# Editing an antibody against a phage SP-beta YorD domain protein

The target is a YorD domain-containing protein from the Bacillus bacteriophage SP-beta, or possibly one domain of it. The binding site spans strands and loops toward its N-terminus and a helical region further along.

Target sequence: MIQVYRYDENFIFVEPVPIEEPGEDGKYVIPENCTTIQPPSFIKPMFHPEEQKWSEVATQAEKDEILKQVEKGRVLSPLDELKFQNAQIMVQLAEAQNLIESQSKMIADLLLRLAEGGEA

Starting antibody Fv: VH: EVQLVQSGAEVKKPGASVKVSCKASGYDITYFGLHWVRQAPGQGLEWIGGILLFRDRTYYRRKFQGRVTMTADTSTSTVYMELSSLRSEDTAVYYCARDRSVAFIIQGAIAYWGQGTLVTVSS VL: DVQVTQSPSSLSASVGDRVTITCRSSQSLLDSDGKNYLSWYLHKPGKAPQLLIYDASNRASGVPDRFSGSGSGTDFTLTISSLQPEDFATYYCLQYWYVRYTFGQGTKVEIK

The predicted pose of the binder on its target:
């Protein structure tokens, strides 16, 4: 079986189309409005049959609107996920460091008080 | 944060239908693929189908074709899966899950999962 | 539909062992964008599945670095470099090159 990619009458990408079985000659029959070439991650892919390539034809306004909606979904790259984890770890580290410093100051103050009280 | 909360457990008789809901928060369901996956007792994970609202398309595993319907209500950010003509082998935990794709990336790995809904079919 | 077959079906291992699980696809999962459309999941009873690896080799957020994925085309491997007690679970591969997704049959990893 293979997967092909349907485009409309303006050559704009529509959907993937599974083709389960080949034809009688053992070769797959590709519908007229389909290509075997996977579209790139474009906002509005347009297929060019003579070049056998896709191009991006979304306007800047279309790109901006879609990117706004994608940001709401918080699609995180591996790098962004690592940045988030590192930020969380750094906050936890800072909190632990502050606690250690506070405890050290309390211990030092207690030791000073013990030394002063012993003089009395 | 992305969160998927499913409806509660269901008990059904053979021949009935079940409709499981999946309420999404933290993202707009119009722009991401959402999938349904089940696990019957003692069995592995089984993909049932997926819905992509941006392209107005649904895709079902062939064995469920004709028995399953996936729909959505964008005003409540909820996706539904309805499975009809239930049989005892349809007893399973049903999960909804969002993939990693964005609107124009056709297929992505399944990433964010709901808590699961136990559907029991018994005579 | 695209078939994906895992090997082995089950295994027993001790804490600290290196564990490998393979997934073989009936179709190449490598497409013209250079991406391999295969992911790995961990699943424990009573919990939702957890994504470990996507696009064959990318570790998901929060996944320990002892988990790694490799392979291309039709043959893929999940490796756990040093097995921990919390790693006993059933592991699944998933192909998503074809619009109808397919899980492997699963590999149960038991701690000795």
């Amino acid at each position: 079986m293979i997967q092909v990619y349907r485009y409309d009458e303006n050559f704009i990408f529509v959907e993937p189309v599974p083709i389960e079985e080949p034809g009688e000659d053992g070769k797959y029959v590709i519908p007229e409005n389909c290509t075997t070439i996977q579209p790139p991650s474009f906002i509005k892919p347009m297929f060019h049959p003579e070049e056998q390539k896709w191009s991006e034809v979304a306007t800047q306004a279309e790109k901006d609107e879609i990117l706004k909606q994608v940001e709401k979904g918080r699609v995180l790259s591996p790098l962004d996920e690592l940045k988030f984890q590192n930020a969380q770890i750094m906050v936890q580290l800072a909190e632990a460091q502050n606690l250690i410093e506070s405890q050290s100051k309390m211990i030092a103050d207690l030791l000073l008080r013990l030394a002063e009280g012993g003089e009395a | 944060e992305v969160q998927l909360v499913q409806s509660g457990a269901e008990v059904k008789k053979p021949g009935a239908s079940v409709k499981v809901s999946c309420k999404a928060s933290g993202y707009d369901i119009t722009y991401f693929g959402l999938h349904w996956v089940r696990q019957a007792p003692g069995q592995g994970l089984e993909w049932i189908g997926g819905i992509l609202l941006f392209r107005d398309r649904t895709y079902y595993r062939r064995k469920f074709q004709g028995r399953v319907t996936m729909t959505a209500d964008t005003s409540t950010s909820t996706v539904y899966m309805e499975l009809s003509s239930l049989r005892s082998e349809d007893t399973a935990v049903y999960y909804c899950a969002r993939d990693r794709s964005v609107a124009f990336i056709i297929q992505g790995a399944i990433a964010y999962w709901g808590q699961g809904t136990l559907v029991t079919v018994s005579s | 539909d695209v078939q994906v077959t895992q090997s082995p079906s089950s295994l027993s291992a001790s804490v600290g062992d290196r564990v490998t699980i393979t997934c073989r696809s009936s179709q190449s999962l490598l497409d013209s964008d250079g991406k391999n459309y295969l992911s790995w999941y961990l699943h424990k009873p009573g919990k939702a599945p957890q994504l470990l690896i996507y696009d064959a080799s990318n570790r998901a957020s929060g996944v320990p670095d002892r988990f790694s994925g490799s392979g291309s085309g039709t043959d893929f491997t999940l490796t756990i470099s040093s097995l921990q007690p919390e790693d006993f679970a059933t592991y699944y591969c998933l192909q998503y090159w074809y619009v109808r997704y397919t899980f492997g049959q699963g590999t149960k990893v038991e701690i000795k």

All structures and binding outcomes here are computed predictions, not measurements. Antibody residues carry H: or L: for the heavy or light chain and are numbered sequentially along each; target residues have no prefix. Each design is made from, and compared with, the best so far, called the reference.

## Design 1: H:R55L

H:Arg55, in CDR-H2, rests against the target's Phe13. With leucine in its place, the design ranks lower and the edit is dropped. The variant cannot be placed reliably, so its contacts offer no explanation. Leucine could suit an aromatic neighbour, but arginine's reach or polar tip may matter here.

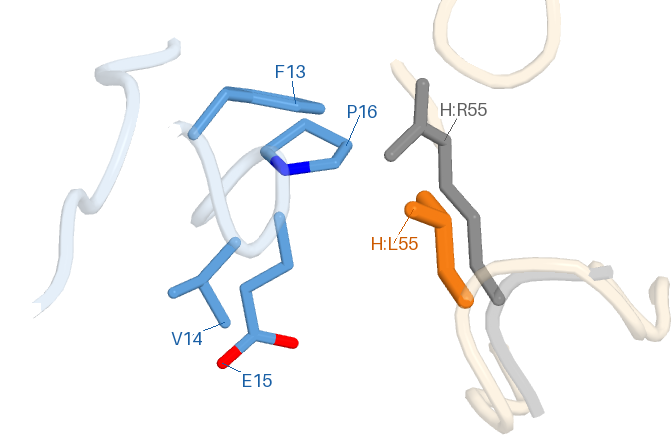
H:R55L with target Phe13, Val14, Glu15 and Pro16, showing the old side chain in gray, the new in orange and target residues in blue. Here and below, any dashes link polar atoms that lie close in one sampled model; the description keeps to bonds found in a majority of the models.

## Design 2: L:V99A

In CDR-L3, L:Val99 hydrogen-bonds to Gln3 through its backbone and sits against Pro16 and Pro18. Trimming it to alanine is predicted to impair binding, so valine stays. No dependable structure emerges, but alanine is plausibly too small to cover the nonpolar proline rings.

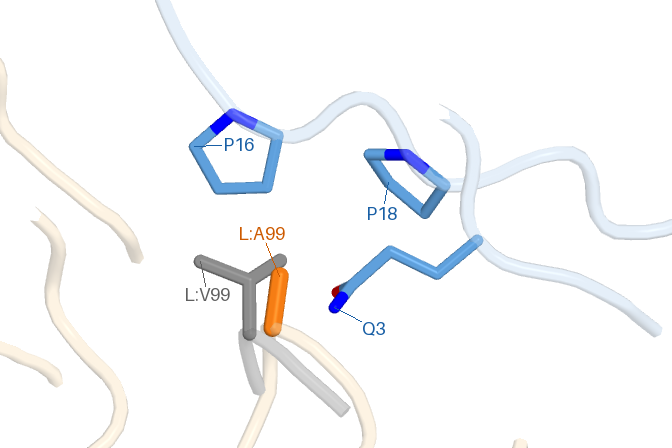
L:V99A, laid onto the earlier design's pose, with target Gln3, Pro16 and Pro18.

## Design 3: L:Y54A

Alanine replaces L:Tyr54, a framework residue that only grazes Pro78. The design ranks about level with the reference, which stands. Alanine has no lasting target contact, and the antibody shifts: L:Asp31 gains a hydrogen bond to Tyr5 while H:Phe104 leaves Phe42. So peripheral a ring probably contributes little.

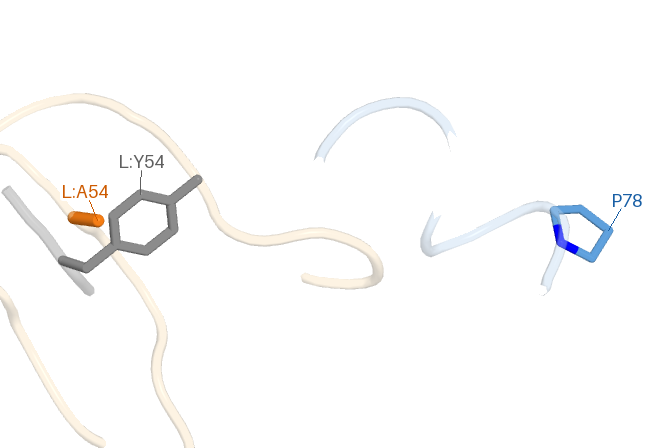
L:Y54A beside target Pro78.

## Design 4: H:D28T/F32I

Both edits lie in CDR-H1, where H:Asp28 brushes Gln69 and H:Phe32 leans on Val75. Predicted binding is essentially unchanged, and neither is kept. Threonine now lies against Gln69 and isoleucine against Val70. In the shifted pose, the heavy framework reaches Leu76 and Ala87, but H:Phe54 loses Ile66 and H:Phe104 loses Phe42. These gains and losses may cancel.

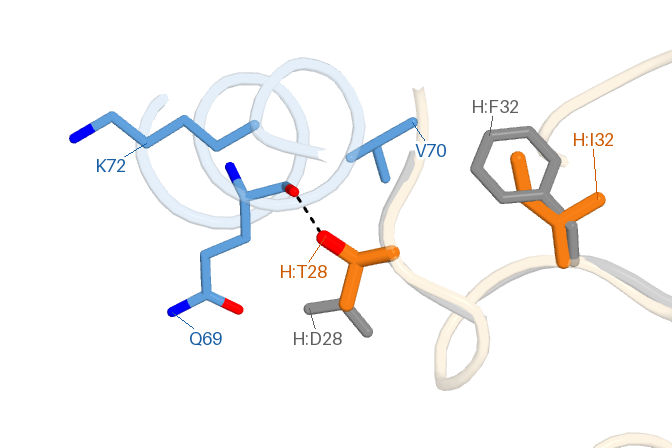
H:D28T/F32I with target Gln69, Val70 and Lys72, the old binder laid onto the new pose.

## Design 5: H:D28T/F104G

The threonine edit beside Gln69 is now paired with glycine at H:Phe104, whose ring extends from CDR-H3 to Phe42, Ile43 and Ile66. The pair comes out about even and is set aside.

H:Thr28 lies against Gln69 and hydrogen-bonds to it, glycine merely skims Phe13, and a shift brings H:Val102 onto Ile66. The new contacts may offset the missing ring, or the ring may matter less than its position suggests.

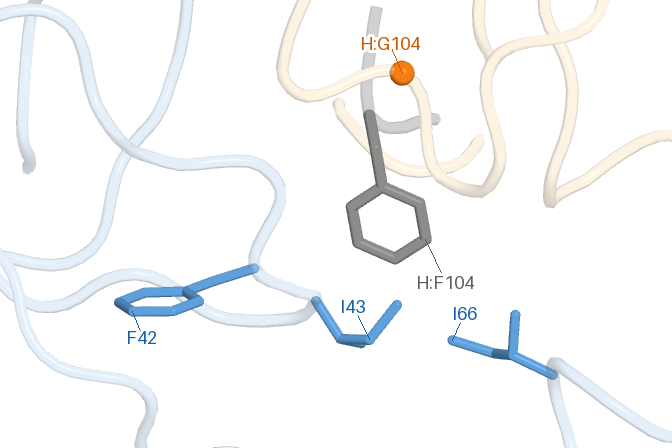
H:F104G with target Phe42, Ile43 and Ile66.

## Design 6: L:S32R

L:Ser32 of CDR-L1, in glancing contact with Gln38, becomes arginine. The design ranks higher and becomes the reference. Arginine itself only brushes Ile37 and Gln38. Nearby, L:Trp97 moves its packing from Gln3 to Gln38, and L:Tyr98 trades Pro18 for Ile2. A long polar side chain may suit this target loop, but the contacts do not clearly explain the gain.

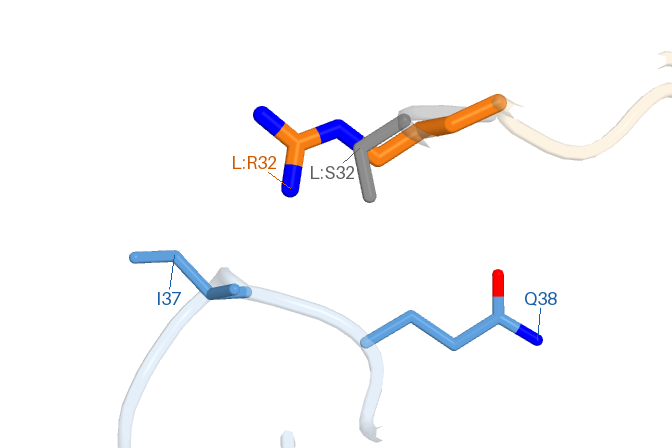
L:S32R beside target Ile37 and Gln38.

## Design 7: L:W97L

L:Trp97 in CDR-L3 lies against Gln38 and makes a backbone hydrogen bond to Gln3. Leucine here is predicted to improve binding and is carried forward. The backbone bond survives, while the Gln38 contact goes. Elsewhere, H:Arg55 gains a bond to the Val14 backbone and H:Phe104 leaves Phe42. Perhaps the backbone bond is what counts, and a smaller nonpolar side chain fits more easily beside it.

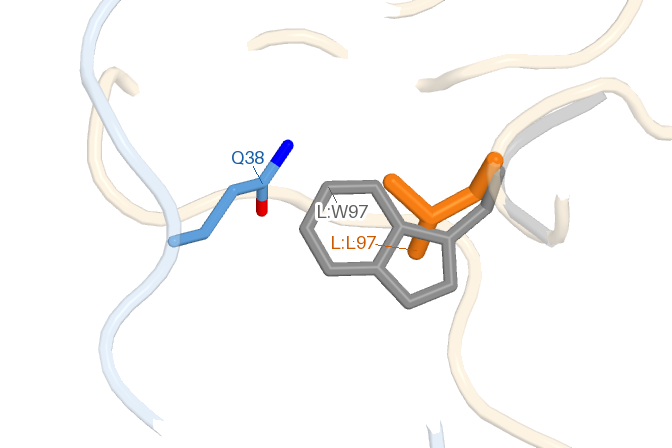
L:W97L with target Gln38, the old binder laid onto the new pose.

## Design 8: H:Y59N

Asparagine replaces H:Tyr59, which hydrogen-bonds from CDR-H2 to Glu15. This design comes out behind in the prediction, and tyrosine is retained. Asparagine finds no stable partner, the pose moves, and H:Arg55 loses its bond to Val14. Although asparagine can also donate a hydrogen bond, it is probably too short to reach the glutamate.

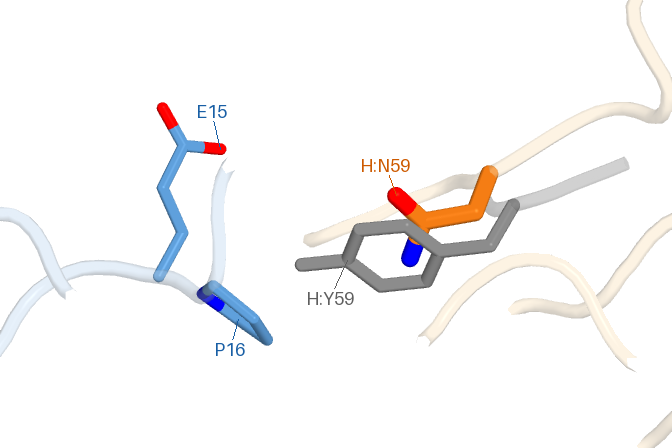
H:Y59N with target Glu15 and Pro16.

## Design 9: H:F32Y

In the current reference, H:Phe32 rests on Gln69 and Gly73. Adding a hydroxyl to make tyrosine puts the design ahead in the prediction, giving a new reference.

Tyrosine touches Val70 and Arg74 only lightly, but the antibody resettles. H:Tyr31 meets Val70, H:Phe54 meets Ile66, and H:Arg55 switches from the backbone of Val14 to that of Ile43, while H:Arg98 releases Gly73. The benefit may come from this rearrangement more than from tyrosine's own contacts.

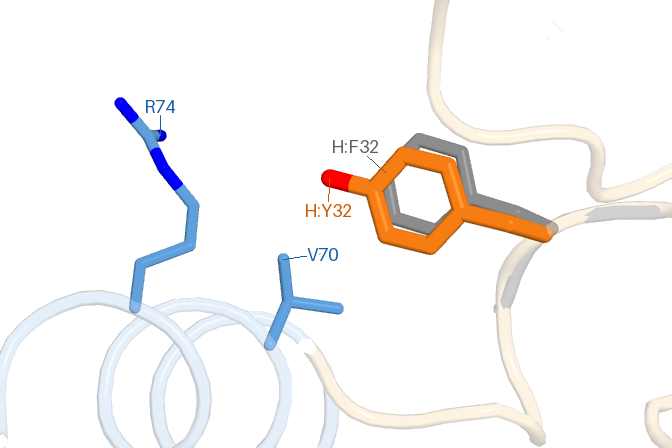
H:F32Y with target Val70 and Arg74, the old binder laid onto the new pose.

## Design 10: L:Q27L

L:Gln27, in CDR-L1, hydrogen-bonds to the backbone of Met1. Swapping it for leucine leaves the ranking much the same, so glutamine remains. Leucine nestles against Met1 instead, suggesting that nonpolar contact serves about as well as a hydrogen bond at this chain end.

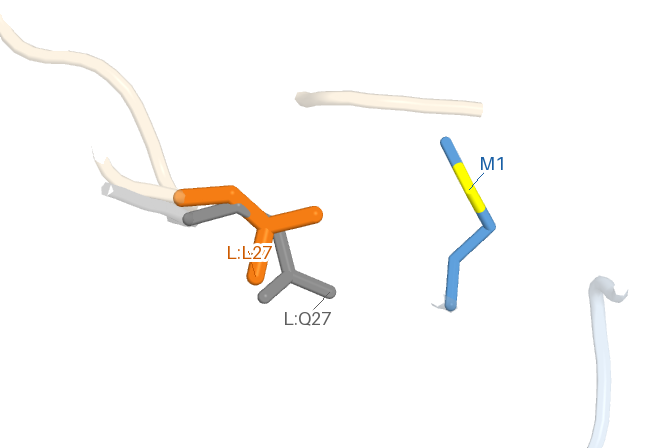
L:Q27L beside target Met1.

## Design 11: L:Y37S

Serine takes the place of L:Tyr37, a CDR-L1 residue hydrogen-bonded to Gln38. The prediction shows little difference, and the reference holds. Serine makes no consistent contact, but the backbone of L:Arg32 picks up Gln38, and some heavy-chain contacts rearrange. That alternative partner may make up for the lost bond.

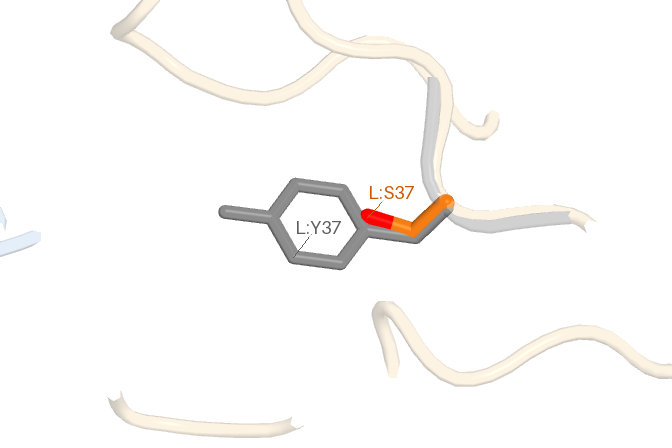
L:Y37S, the old binder laid onto the new pose, with no target residue near enough to draw.

## Design 12: L:Y98A

L:Tyr98 of CDR-L3, lying across Met1 and Gln3, is cut back to alanine. The design ranks alongside the reference and is not adopted. Alanine still touches Met1, and L:Gln27 now rests against it too. The ring therefore seems dispensable, in contrast to the valine side chain next door.

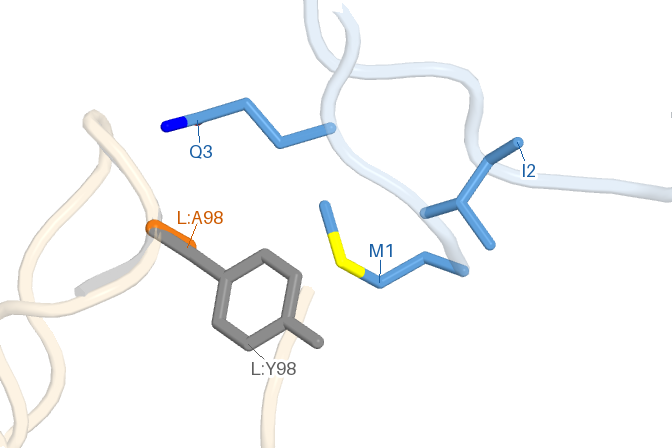
L:Y98A with target Met1, Ile2 and Gln3.

## Design 13: H:Y27T/Q107N

H:Tyr27 in CDR-H1 grazes Gly73, while H:Gln107 in CDR-H3 has no settled target contact. Changing them to threonine and asparagine is predicted to improve binding, and both edits enter the reference.

H:Thr27 forms a backbone-to-backbone hydrogen bond with Gly73, and H:Asn107 bonds to Gln38. In addition, H:Ile105 settles onto Tyr5 and Pro16, and L:Arg32 bonds to Thr36. Smaller side chains may let the loops sit closer, though neither edit can be credited alone.

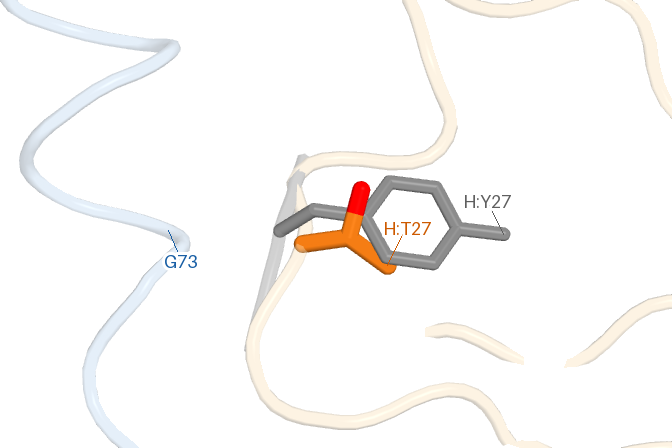
H:Y27T with target Gly73, the old binder laid onto the new pose.

## Design 14: H:F54I/L:L97H

Isoleucine replaces H:Phe54 of CDR-H2, which covers Ile43 and Ile66, and histidine replaces L:Leu97, whose backbone bonds to Gln3. The design ranks far lower, and both edits are discarded.

Histidine preserves the backbone bond, but isoleucine has no persistent contact. As the pose shifts, H:Tyr31 leaves Val70 and H:Arg55 loses its bonds to the Phe42 and Ile43 backbone. Removing the ring may loosen this patch, although the more polar histidine could also be responsible.

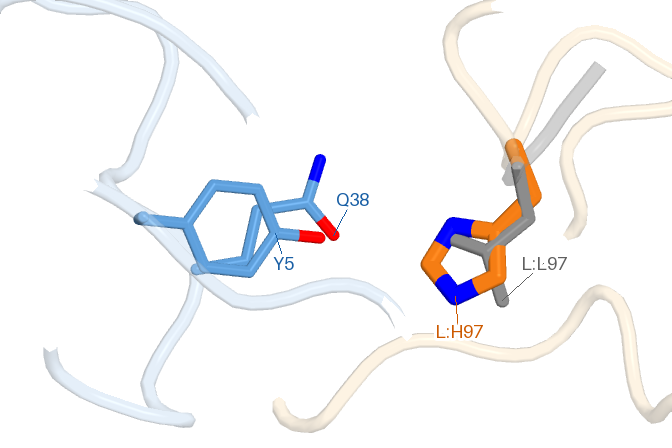
L:L97H with target Tyr5 and Gln38.

## The resulting antibody

Design 13 is the best overall and ranks far higher than the start in predicted binding. It carries H:Y27T/F32Y/Q107N and L:S32R/W97L, and its interface is modelled with confidence.

Final sequence: VH: EVQLVQSGAEVKKPGASVKVSCKASGTDITYYGLHWVRQAPGQGLEWIGGILLFRDRTYYRRKFQGRVTMTADTSTSTVYMELSSLRSEDTAVYYCARDRSVAFIINGAIAYWGQGTLVTVSS VL: DVQVTQSPSSLSASVGDRVTITCRSSQSLLDRDGKNYLSWYLHKPGKAPQLLIYDASNRASGVPDRFSGSGSGTDFTLTISSLQPEDFATYYCLQYLYVRYTFGQGTKVEIK

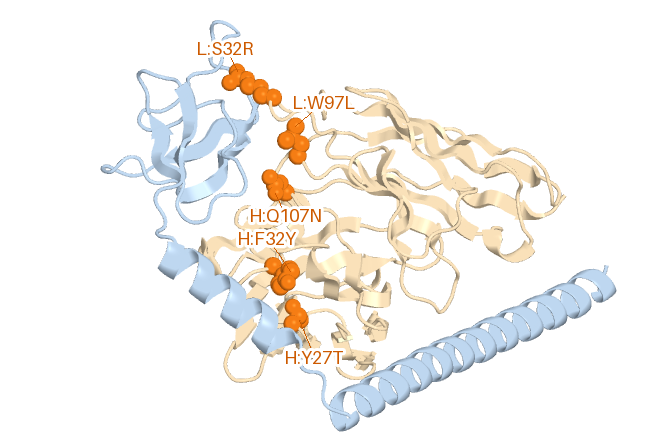
The whole final complex, with the target pale blue, the binder pale orange and side chains that differ from the start as orange spheres.

## What this target wants from a binder

Along the target's strands, the predictions favor CDR-L3 backbone bonds to Gln3, leucine over tryptophan at L:97, and enough nonpolar bulk at L:99 to cover Pro16 and Pro18. Acidic residues meet long side chains: H:Tyr59 and H:Arg57 at Glu15, and H:Arg62 and L:Arg100 at Glu20, although the arginine salt bridges are untested by edits.

Around Phe42, Ile43, Ile66 and Val70, the favored model places aromatic and aliphatic residues, including H:Tyr31, H:Phe54 and H:Val102, with H:Arg55 bonding to target backbone. Tyrosine is preferred at H:32, arginine at L:32 near Thr36, and the compact polar pair H:Thr27 and H:Asn107 at Gly73 and Gln38.

The predictions argue against shortening H:Arg55, H:Tyr59 or L:Val99, and against combining H:F54I with L:L97H. The individual edits at L:27, L:37, L:54 and L:98 are tolerated, so a contact seen in a model is not always one that predicted binding depends on.